Designing a minibinder against bacterial ribosomal protein S9

The site on this 30S ribosomal protein poses a mixed chemical problem. Its lysines and arginines lie among tyrosine rings, a leucine and exposed backbone, so a binder has to accommodate positive charge, nonpolar surface and hydrogen-bonding groups side by side. All structures here are computed, and every statement about binding is a prediction drawn from a modeled interface, with nothing measured.

Target sequence: MNTKYYYGLGRRKRSSVRAKYYDSETLEVTANGRDAKEYFTAYYYETLQTMFTNIGLKTGKITLFSNGGGLTGQSEAARLAIAKALLKKDETIKPTLKLFNYLTTDNRKVLPKRSGLKKARKARQWVKR

Starting binder, 82 residues: DDDIEEDFHEVADRTSDLIQFISNLPVITREFRRVRRRARRLLRRARRLRKAGLSPRRAYRYIRELRKEYRRLVKEYERLRQ

Modelled complex:
Amino acid sequence: MNTKYYYGLGRRKRSSVRAKYYDSETLEVTANGRDAKEYFTAYYYETLQTMFTNIGLKTGKITLFSNGGGLTGQSEAARLAIAKALLKKDETIKPTLKLFNYLTTDNRKVLPKRSGLKKARKARQWVKR
Amino acid sequence: DDDIEEDFHEVADRTSDLIQFISNLPVITREFRRVRRRARRLLRRARRLRKAGLSPRRAYRYIRELRKEYRRLVKEYERLRQ
Repeated sequence: MNTKYYYGLGRRKRSSVRAKYYDSETLEVTANGRDAKEYFTAYYYETLQTMFTNIGLKTGKITLFSNGGGLTGQSEAARLAIAKALLKKDETIKPTLKLFNYLTTDNRKVLPKRSGLKKARKARQWVKR
Repeated sequence: DDDIEEDFHEVADRTSDLIQFISNLPVITREFRRVRRRARRLLRRARRLRKAGLSPRRAYRYIRELRKEYRRLVKEYERLRQ
């Protein structure tokens, strides 16, 4: 019985995901007993992979327990759950997680309503943070 | 609040795992059945307290007590497994 893991809970829409992060030499992700790429499909798994790339996560065995809603909500809830678990492991990653908005379920608050390229000239107070 | 709900869910999830590990043993002795029974009570209590609408101070106090009991059960489980 392995009790050494970091726990995170994420919710998005009707979806709820519990994440367990175990230290490991490789990066492996399962969801509901299946490989996460199979469970989420390539499209929705990209939500998780993008976060791993952006925060430099290269190792860990991540076990996800996902229920409710559709795959969009579940993948976003999973991203939040994993982020929370990682934060329990290492609080120093928190600024990076906040920079990419991985600790919230509403991304509109962090960036302008539309593409940053088009909105780069709008330095409004609601954009600045 | 989100942290409080997460902490209750964590205790429940960890306790459920312990119950499952005991239930999957090839032979379940009286001592293991006693640990499993205590774990089932802990699981029920964690679930009830999560739904009780507690103030944050009371919730954190109960979470600390639930975690302490969980650690005692794991320690007993490990002692019985050696």

The starting design lays its first helix across the target's strand residues Tyr7, Gly8, Leu9, Arg11, Arg18 and Lys20. It also reaches Lys84 and Lys88 on a target helix, and Met1, Thr3 and Tyr5 in the target's N-terminal loop. Each mutant is made from the incumbent, the best design so far, and compared with it. Changes are always to the binder, and they carry forward only if the mutant becomes the incumbent.

Mutant 1. Glu6 to Trp replaces a first-helix acid that packs against target Tyr7, Gly8 and Leu9 and forms salt bridges with target Lys84 and Lys88. Predicted binding is far weaker, and the starting design stays. The mutant finds no reliable binding position, perhaps because a wide double ring fits poorly here and cannot make up for the lost charge pairs.

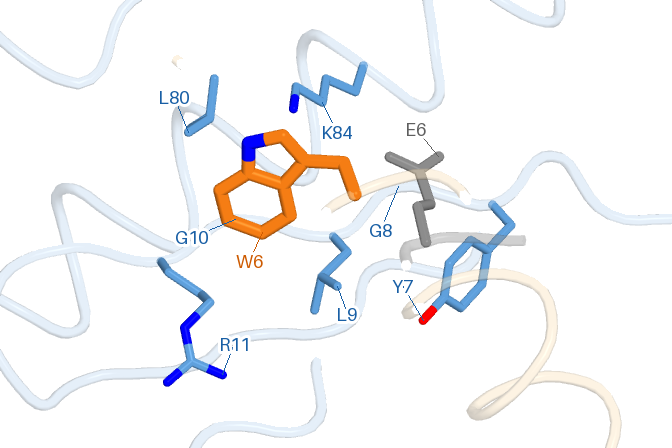
Glu6 to Trp near target Tyr7, Gly8, Leu9 and Lys84, with the old side chain gray, the new one orange and target residues blue. Here and below, any dashes link polar atoms that lie close in one sampled model; the text counts only contacts that most of the models share.

Mutant 2. Glu6 to Tyr puts a different aromatic in place of the same lysine-bridging acid. Predicted binding is about the same, so the change is not kept. Tyr6 packs against all five of the glutamate's partners and hydrogen-bonds to the backbone of target Tyr7. The binder shifts, bringing its Val74 onto target Thr3 and breaking the salt bridge from its Glu10 to target Lys88. The new contacts may roughly repay the lost ionic ones.

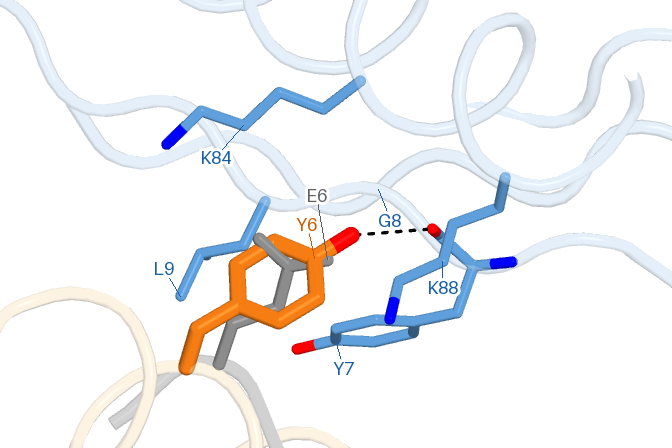
Glu6 to Tyr, with target Tyr7, Gly8, Leu9, Lys84 and Lys88.

Mutant 3. Tyr70 to Arg alters a third-helix residue that only grazes target Thr3. The mutant has stronger predicted binding and becomes the incumbent. Arg70 makes no lasting contact with the target, but the first helix gains several: Glu5 packs against target Leu9, Glu6 hydrogen-bonds to that leucine's backbone, and His9 meets target Arg18. The benefit seems indirect, possibly a better seating of that helix.

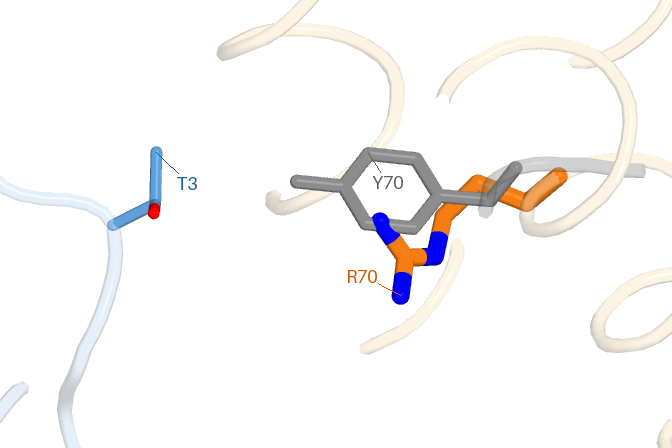
Tyr70 to Arg, with target Thr3.

Mutant 4. Asp2 to Asn neutralizes a residue at the start of the first helix that brushes target Lys84. Predicted binding is essentially unchanged, and Asp2 stays. The asparagine only skims target Leu9, Arg11 and Lys84, suggesting that the charge here contributes little in this design.

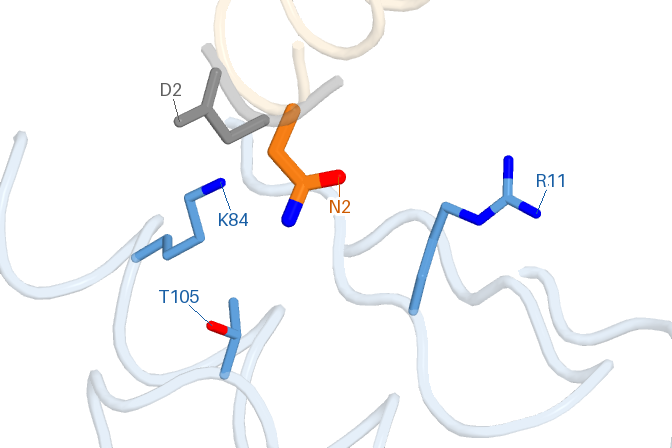
Asp2 to Asn, with target Arg11, Lys84 and Thr105.

Mutant 5. Glu6 to Leu is paired with Asp17 to Ser. Glu6 holds the target's Tyr7 to Leu9 stretch and both helix lysines, while Asp17 hydrogen-bonds to target Tyr5 and pairs with target Lys20. The result is far weaker predicted binding, and both changes are dropped. No dependable complex emerges. Removing salt bridges at two separate points on the helix is a plausible cause, though neither change can be singled out.

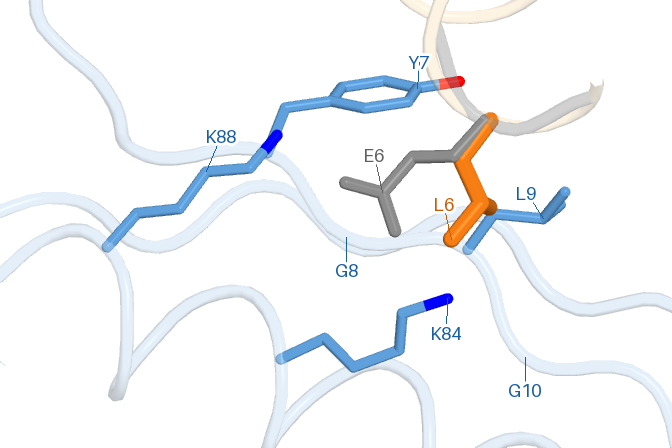
Glu6 to Leu near target Tyr7, Leu9, Lys84 and Lys88, with the mutant laid onto the earlier design's pose.

Mutant 6. Glu5 to Gln comes with Arg14 to Lys. Glu5 rests against target Leu9 and forms a salt bridge with target Arg11; Arg14 lies against target Tyr5 and hydrogen-bonds to its backbone. Predicted binding is much weaker, so the incumbent stands. Gln5 hardly reaches its former partners, Lys14 retains packing and a hydrogen bond with target Tyr5, and binder Glu6 loses its packing against target Tyr7. The missing salt bridge may matter, but this pair cannot separate the two effects.

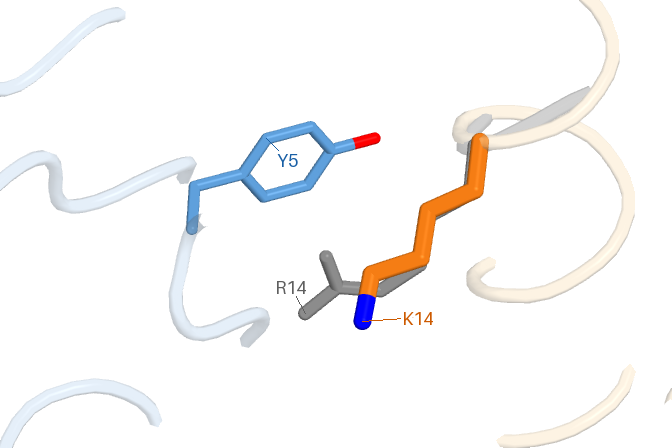
Arg14 to Lys beside target Tyr5, with the old binder laid onto the new pose.

Mutant 7. Arg14 to Lys is now made alone, replacing the arginine that packs and hydrogen-bonds at target Tyr5. Again predicted binding is far weaker, and Arg14 stays. The lysine still packs against the tyrosine but makes no backbone hydrogen bond. Charge is conserved, so arginine's flat guanidinium group, with its several donors, is probably what counts. This change alone could account for the previous result, leaving the role of Glu5 unsettled.

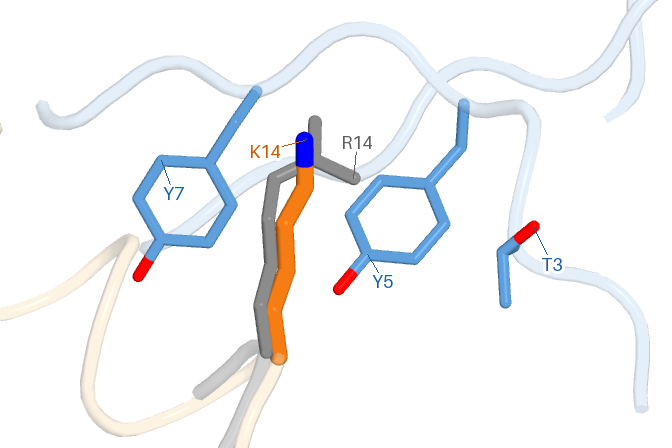
Arg14 to Lys, with target Thr3, Tyr5 and Tyr7.

Mutant 8. Glu6 to Gln and Arg14 to Leu replace the acid that bridges target Lys84 and Lys88 and the arginine that holds target Tyr5. Far weaker binding is predicted, and neither is kept. The model cannot place the binder with confidence. Glutamine keeps the shape of glutamate without its charge, and leucine has no side-chain donor, so both losses could contribute.

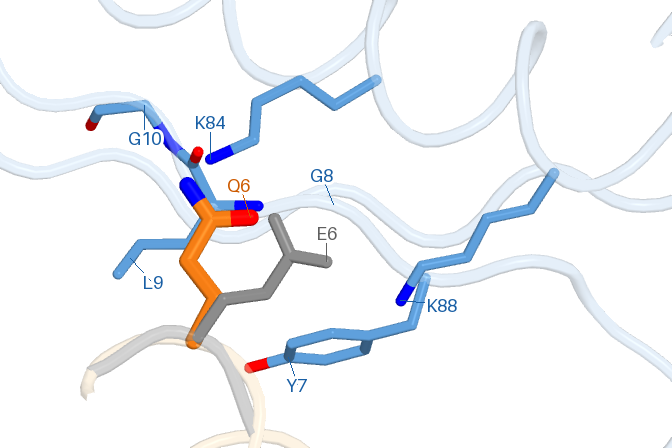
Glu6 to Gln near target Tyr7, Leu9, Lys84 and Lys88, with the mutant laid onto the earlier design's pose.

Mutant 9. Asp1 to Lys and Glu6 to Arg reverse two charges. Asp1, at the binder's tip, lightly touches target Arg11, and Glu6 pairs with the two target lysines. Predicted binding is much weaker, and the incumbent remains. There is no convincing bound position, which fits repulsion from a basic surface, although the two reversals are not tested separately.

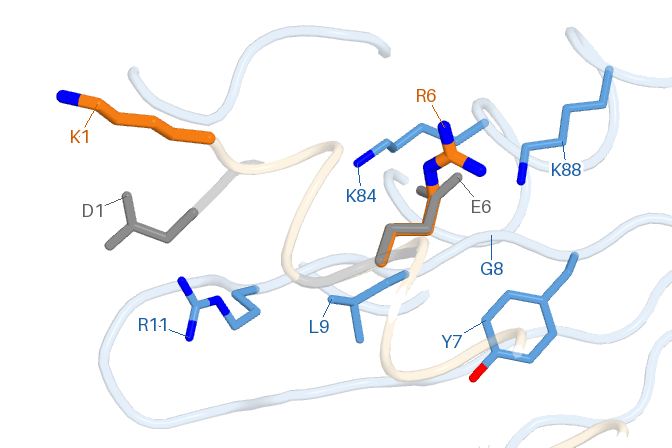
Glu6 to Arg and Asp1 to Lys near target Arg11, Lys84 and Lys88, with the mutant laid onto the earlier design's pose.

Mutant 10. His9 to Trp accompanies Glu10 to Leu. His9 sits against target Tyr7, Leu9 and Arg18, while Glu10 touches target Tyr7 and forms a salt bridge with target Lys88. Together they give far weaker predicted binding and are discarded. The model yields no trustworthy complex. Crowding at position 9, loss of the acid at position 10, or both may be responsible.

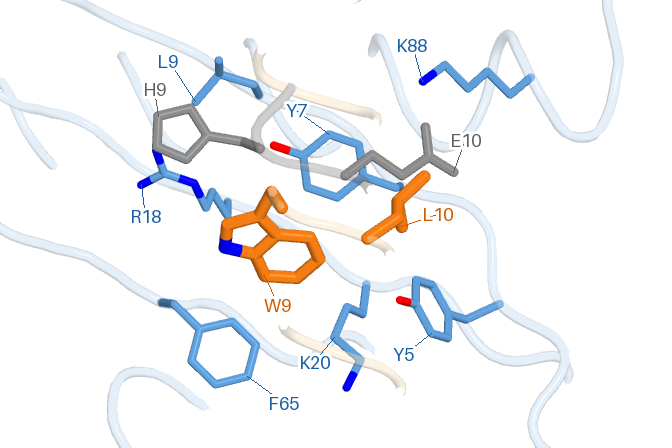
His9 to Trp and Glu10 to Leu, with target Tyr7, Leu9, Arg18 and Lys88.

Mutant 11. Gln20 to Ala and Phe21 to Glu alter the far end of the first helix, where both residues pack against target Met1 and the phenylalanine also meets target Thr3. Predicted binding is stronger, and both changes enter the incumbent. Neither new residue holds a steady contact, so the contacts do not explain the gain, and neither change can take the credit alone. The old packing is evidently dispensable in the model.

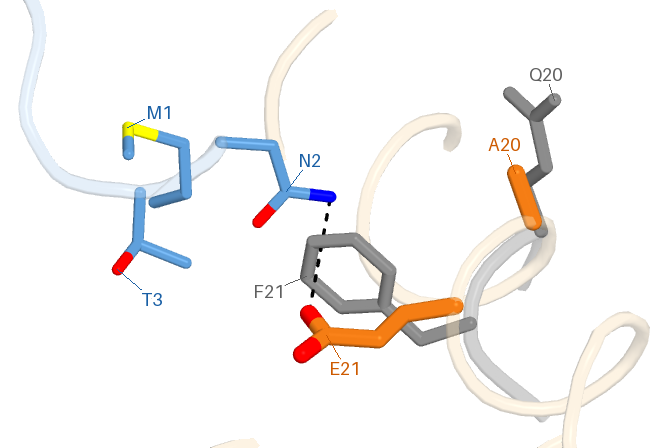
Phe21 to Glu and Gln20 to Ala, with target Met1, Asn2 and Thr3.

Mutant 12. Arg70 to Tyr restores the original residue at a third-helix position that currently has no stable target contact. The reversal makes predicted binding weaker, and Arg70 is retained. Tyr70 again grazes target Thr3 and the binder shifts, with its Arg14 gaining a hydrogen bond to the backbone of that threonine and its Leu18 reaching target Met1. These added contacts do not explain the decline, but arginine is now preferred over tyrosine in two backgrounds.

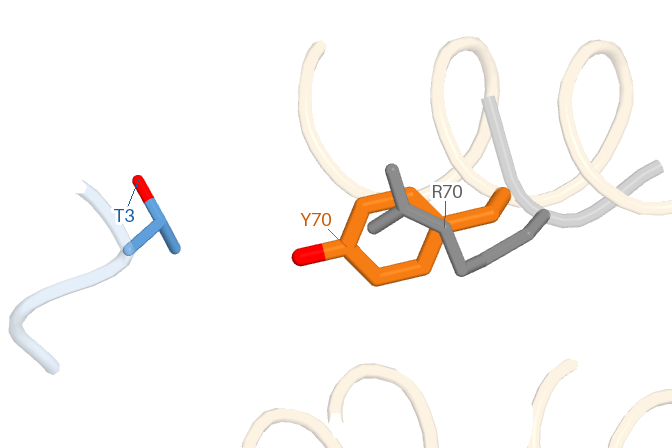
Arg70 to Tyr, with target Thr3.

Mutant 13. Glu21 to Asn shortens and neutralizes a side chain that makes no persistent contact. Stronger binding is predicted, and this mutant takes over as incumbent. Asn21 packs against target Met1 and hydrogen-bonds to its backbone. A compact amide probably suits the exposed chain end because it offers a donor, which both the phenylalanine and glutamate side chains lack.

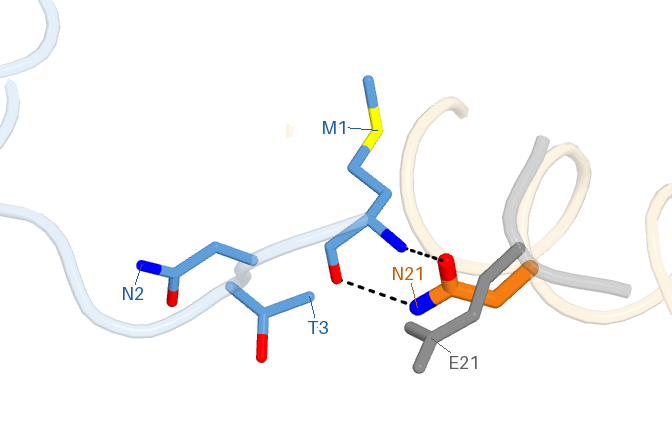
Glu21 to Asn, with target Met1, Asn2 and Thr3.

Mutant 14. Asp3 to Ser removes an acid near the start of the first helix that only just reaches target Lys84. Predicted binding comes out weaker, so Asp3 stays. The serine has no regular target contact. The aspartate may attract the nearby lysine even without a stable salt bridge.

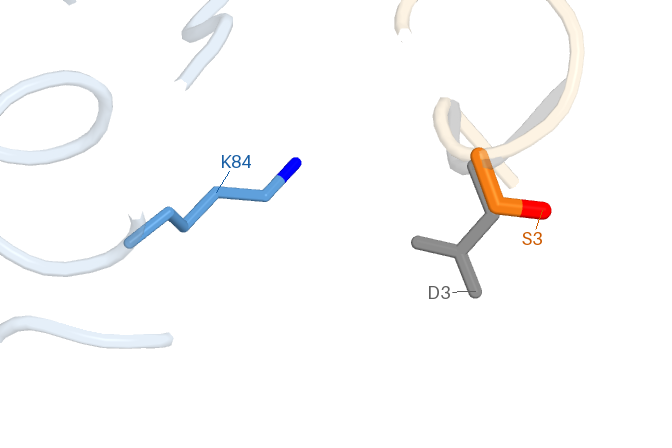
Asp3 to Ser, with target Lys84.

Mutant 15. Glu10 to Tyr is combined with Arg14 to Thr. Glu10 touches target Tyr7 and pairs with target Lys88; Arg14 packs against target Tyr5 and now hydrogen-bonds to the backbone of both Thr3 and Tyr5. Predicted binding is far weaker, and both are rejected. Tyr10 lies against target Tyr5 and Tyr7, and Thr14 against Tyr5, but their predecessors' polar bonds are gone. The binder shifts: its Asp13 gains packing against target Lys20, Glu5 loses packing against target Arg11, and Asn21 loses its hydrogen bond. The added packing apparently cannot cover these losses.

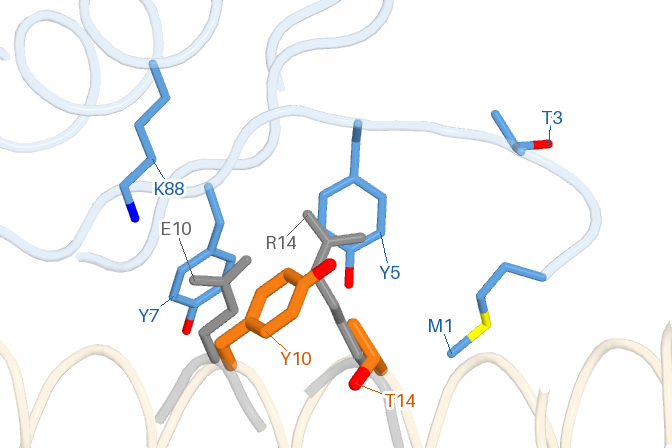
Glu10 to Tyr and Arg14 to Thr, with target Thr3, Tyr5, Tyr7 and Lys88.

Mutant 16. His9 to Tyr and Glu10 to Gln replace the ring lying on target Tyr7, Leu9 and Arg18 and the acid paired with target Lys88. The pair has much weaker predicted binding and is not carried forward. Both new residues keep the old packing partners, but the salt bridge disappears. That loss is a likely contributor, though mutant 2 absorbs it and the larger ring at position 9 may also be costly.

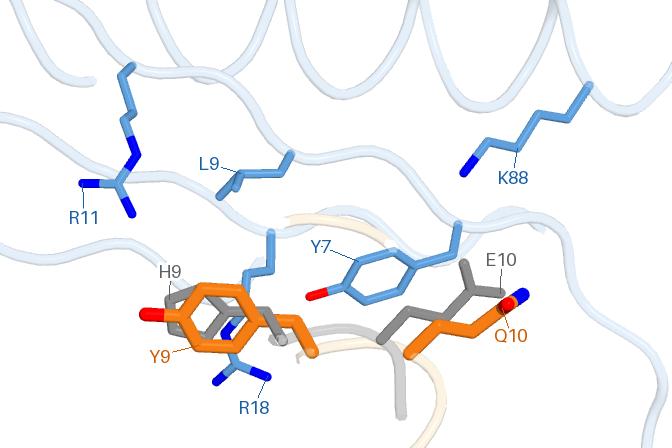
His9 to Tyr and Glu10 to Gln, with target Tyr7, Leu9, Arg18 and Lys88.

Mutant 17. Arg30 to Glu reverses a charge on the second helix, at a position with no sustained target contact. Predicted binding holds about level, and Arg30 remains. Glu30 also stays clear of the target, while binder Asp17 loses its packing against target Tyr5. Negative charge this far from the interface seems to bring no advantage.

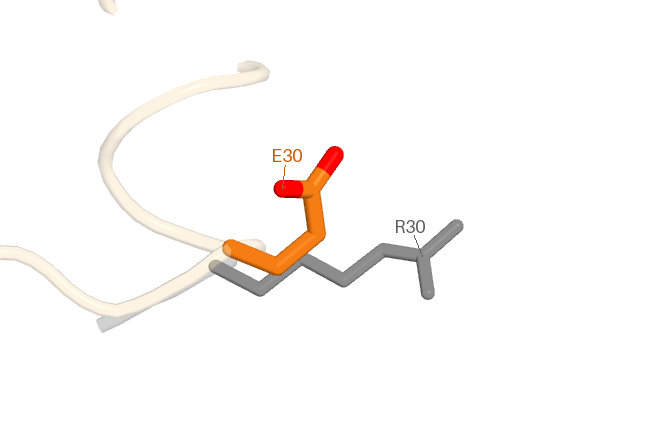
Arg30 to Glu, with no target residue close enough to be drawn.

Mutant 18. Asp17 to Glu lengthens an acid that packs against target Met1 and Tyr5, hydrogen-bonds to that tyrosine and pairs with target Lys20. Predicted binding is weaker, and Asp17 is kept. Glu17 preserves the tyrosine and lysine interactions, and binder Asp3 gains a salt bridge with target Lys84. However, position 17 no longer packs against target Met1, and binder Asn21 loses its hydrogen bond there. The extra methylene may disturb the fit around the target's N-terminus.

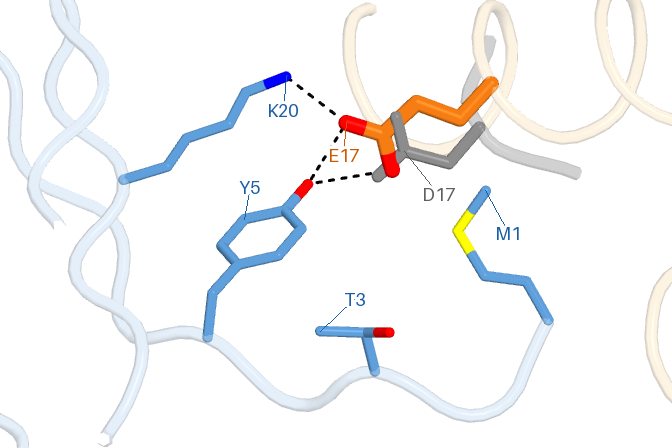
Asp17 to Glu, with target Met1, Thr3, Tyr5 and Lys20.

The best design overall is mutant 13, which differs from the start by Gln20 to Ala, Phe21 to Asn and Tyr70 to Arg. Its predicted binding is far stronger than that of the starting design, and its interface is modeled with confidence.

Final binder: DDDIEEDFHEVADRTSDLIANISNLPVITREFRRVRRRARRLLRRARRLRKAGLSPRRAYRYIRELRKERRRLVKEYERLRQ

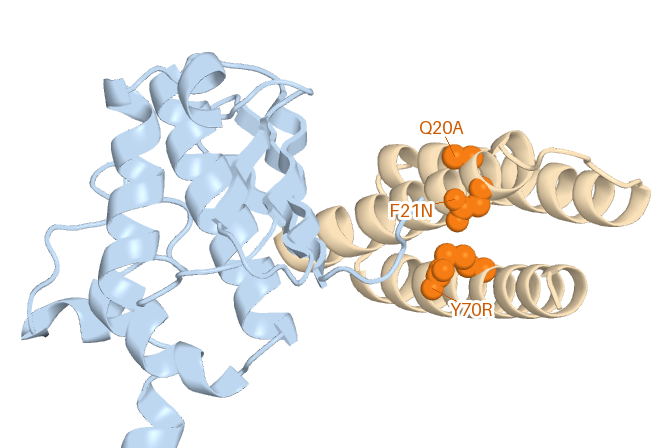
The final complex, with the target pale blue, the binder pale orange and the side chains that differ from the start as orange spheres.

For this target, the predictions favor one helix whose acids line up with the basic side chains. Binder Asp2 and Glu5 pair with target Arg11, Glu6 with Lys84 and Lys88, Glu10 with Lys88, Asp13 with Arg18, and Asp17 with Lys20. The evidence for these is uneven: Asp2 tolerates asparagine, Asp13 is never varied, and Glu5 and Glu10 are changed only in pairs. So is His9, whose small ring covers target Tyr7, Leu9 and Arg18. Binder position 6 does best with glutamate or, about equally, tyrosine, and position 3 prefers aspartate to serine.

Along the target's N-terminal loop, the predictions favor polar side chains of particular shapes: arginine at binder position 14 for the backbone of Thr3 and Tyr5, the shorter acid at 17, and asparagine at 21 for the backbone of Met1. Alanine suffices at binder position 20, and arginine is preferred to tyrosine at 70 despite making no steady contact. They disfavor tryptophan at position 6, reversing the acids at the binder's start, stripping charge from the contact face, and treating lysine for Arg14 or glutamate for Asp17 as harmless swaps.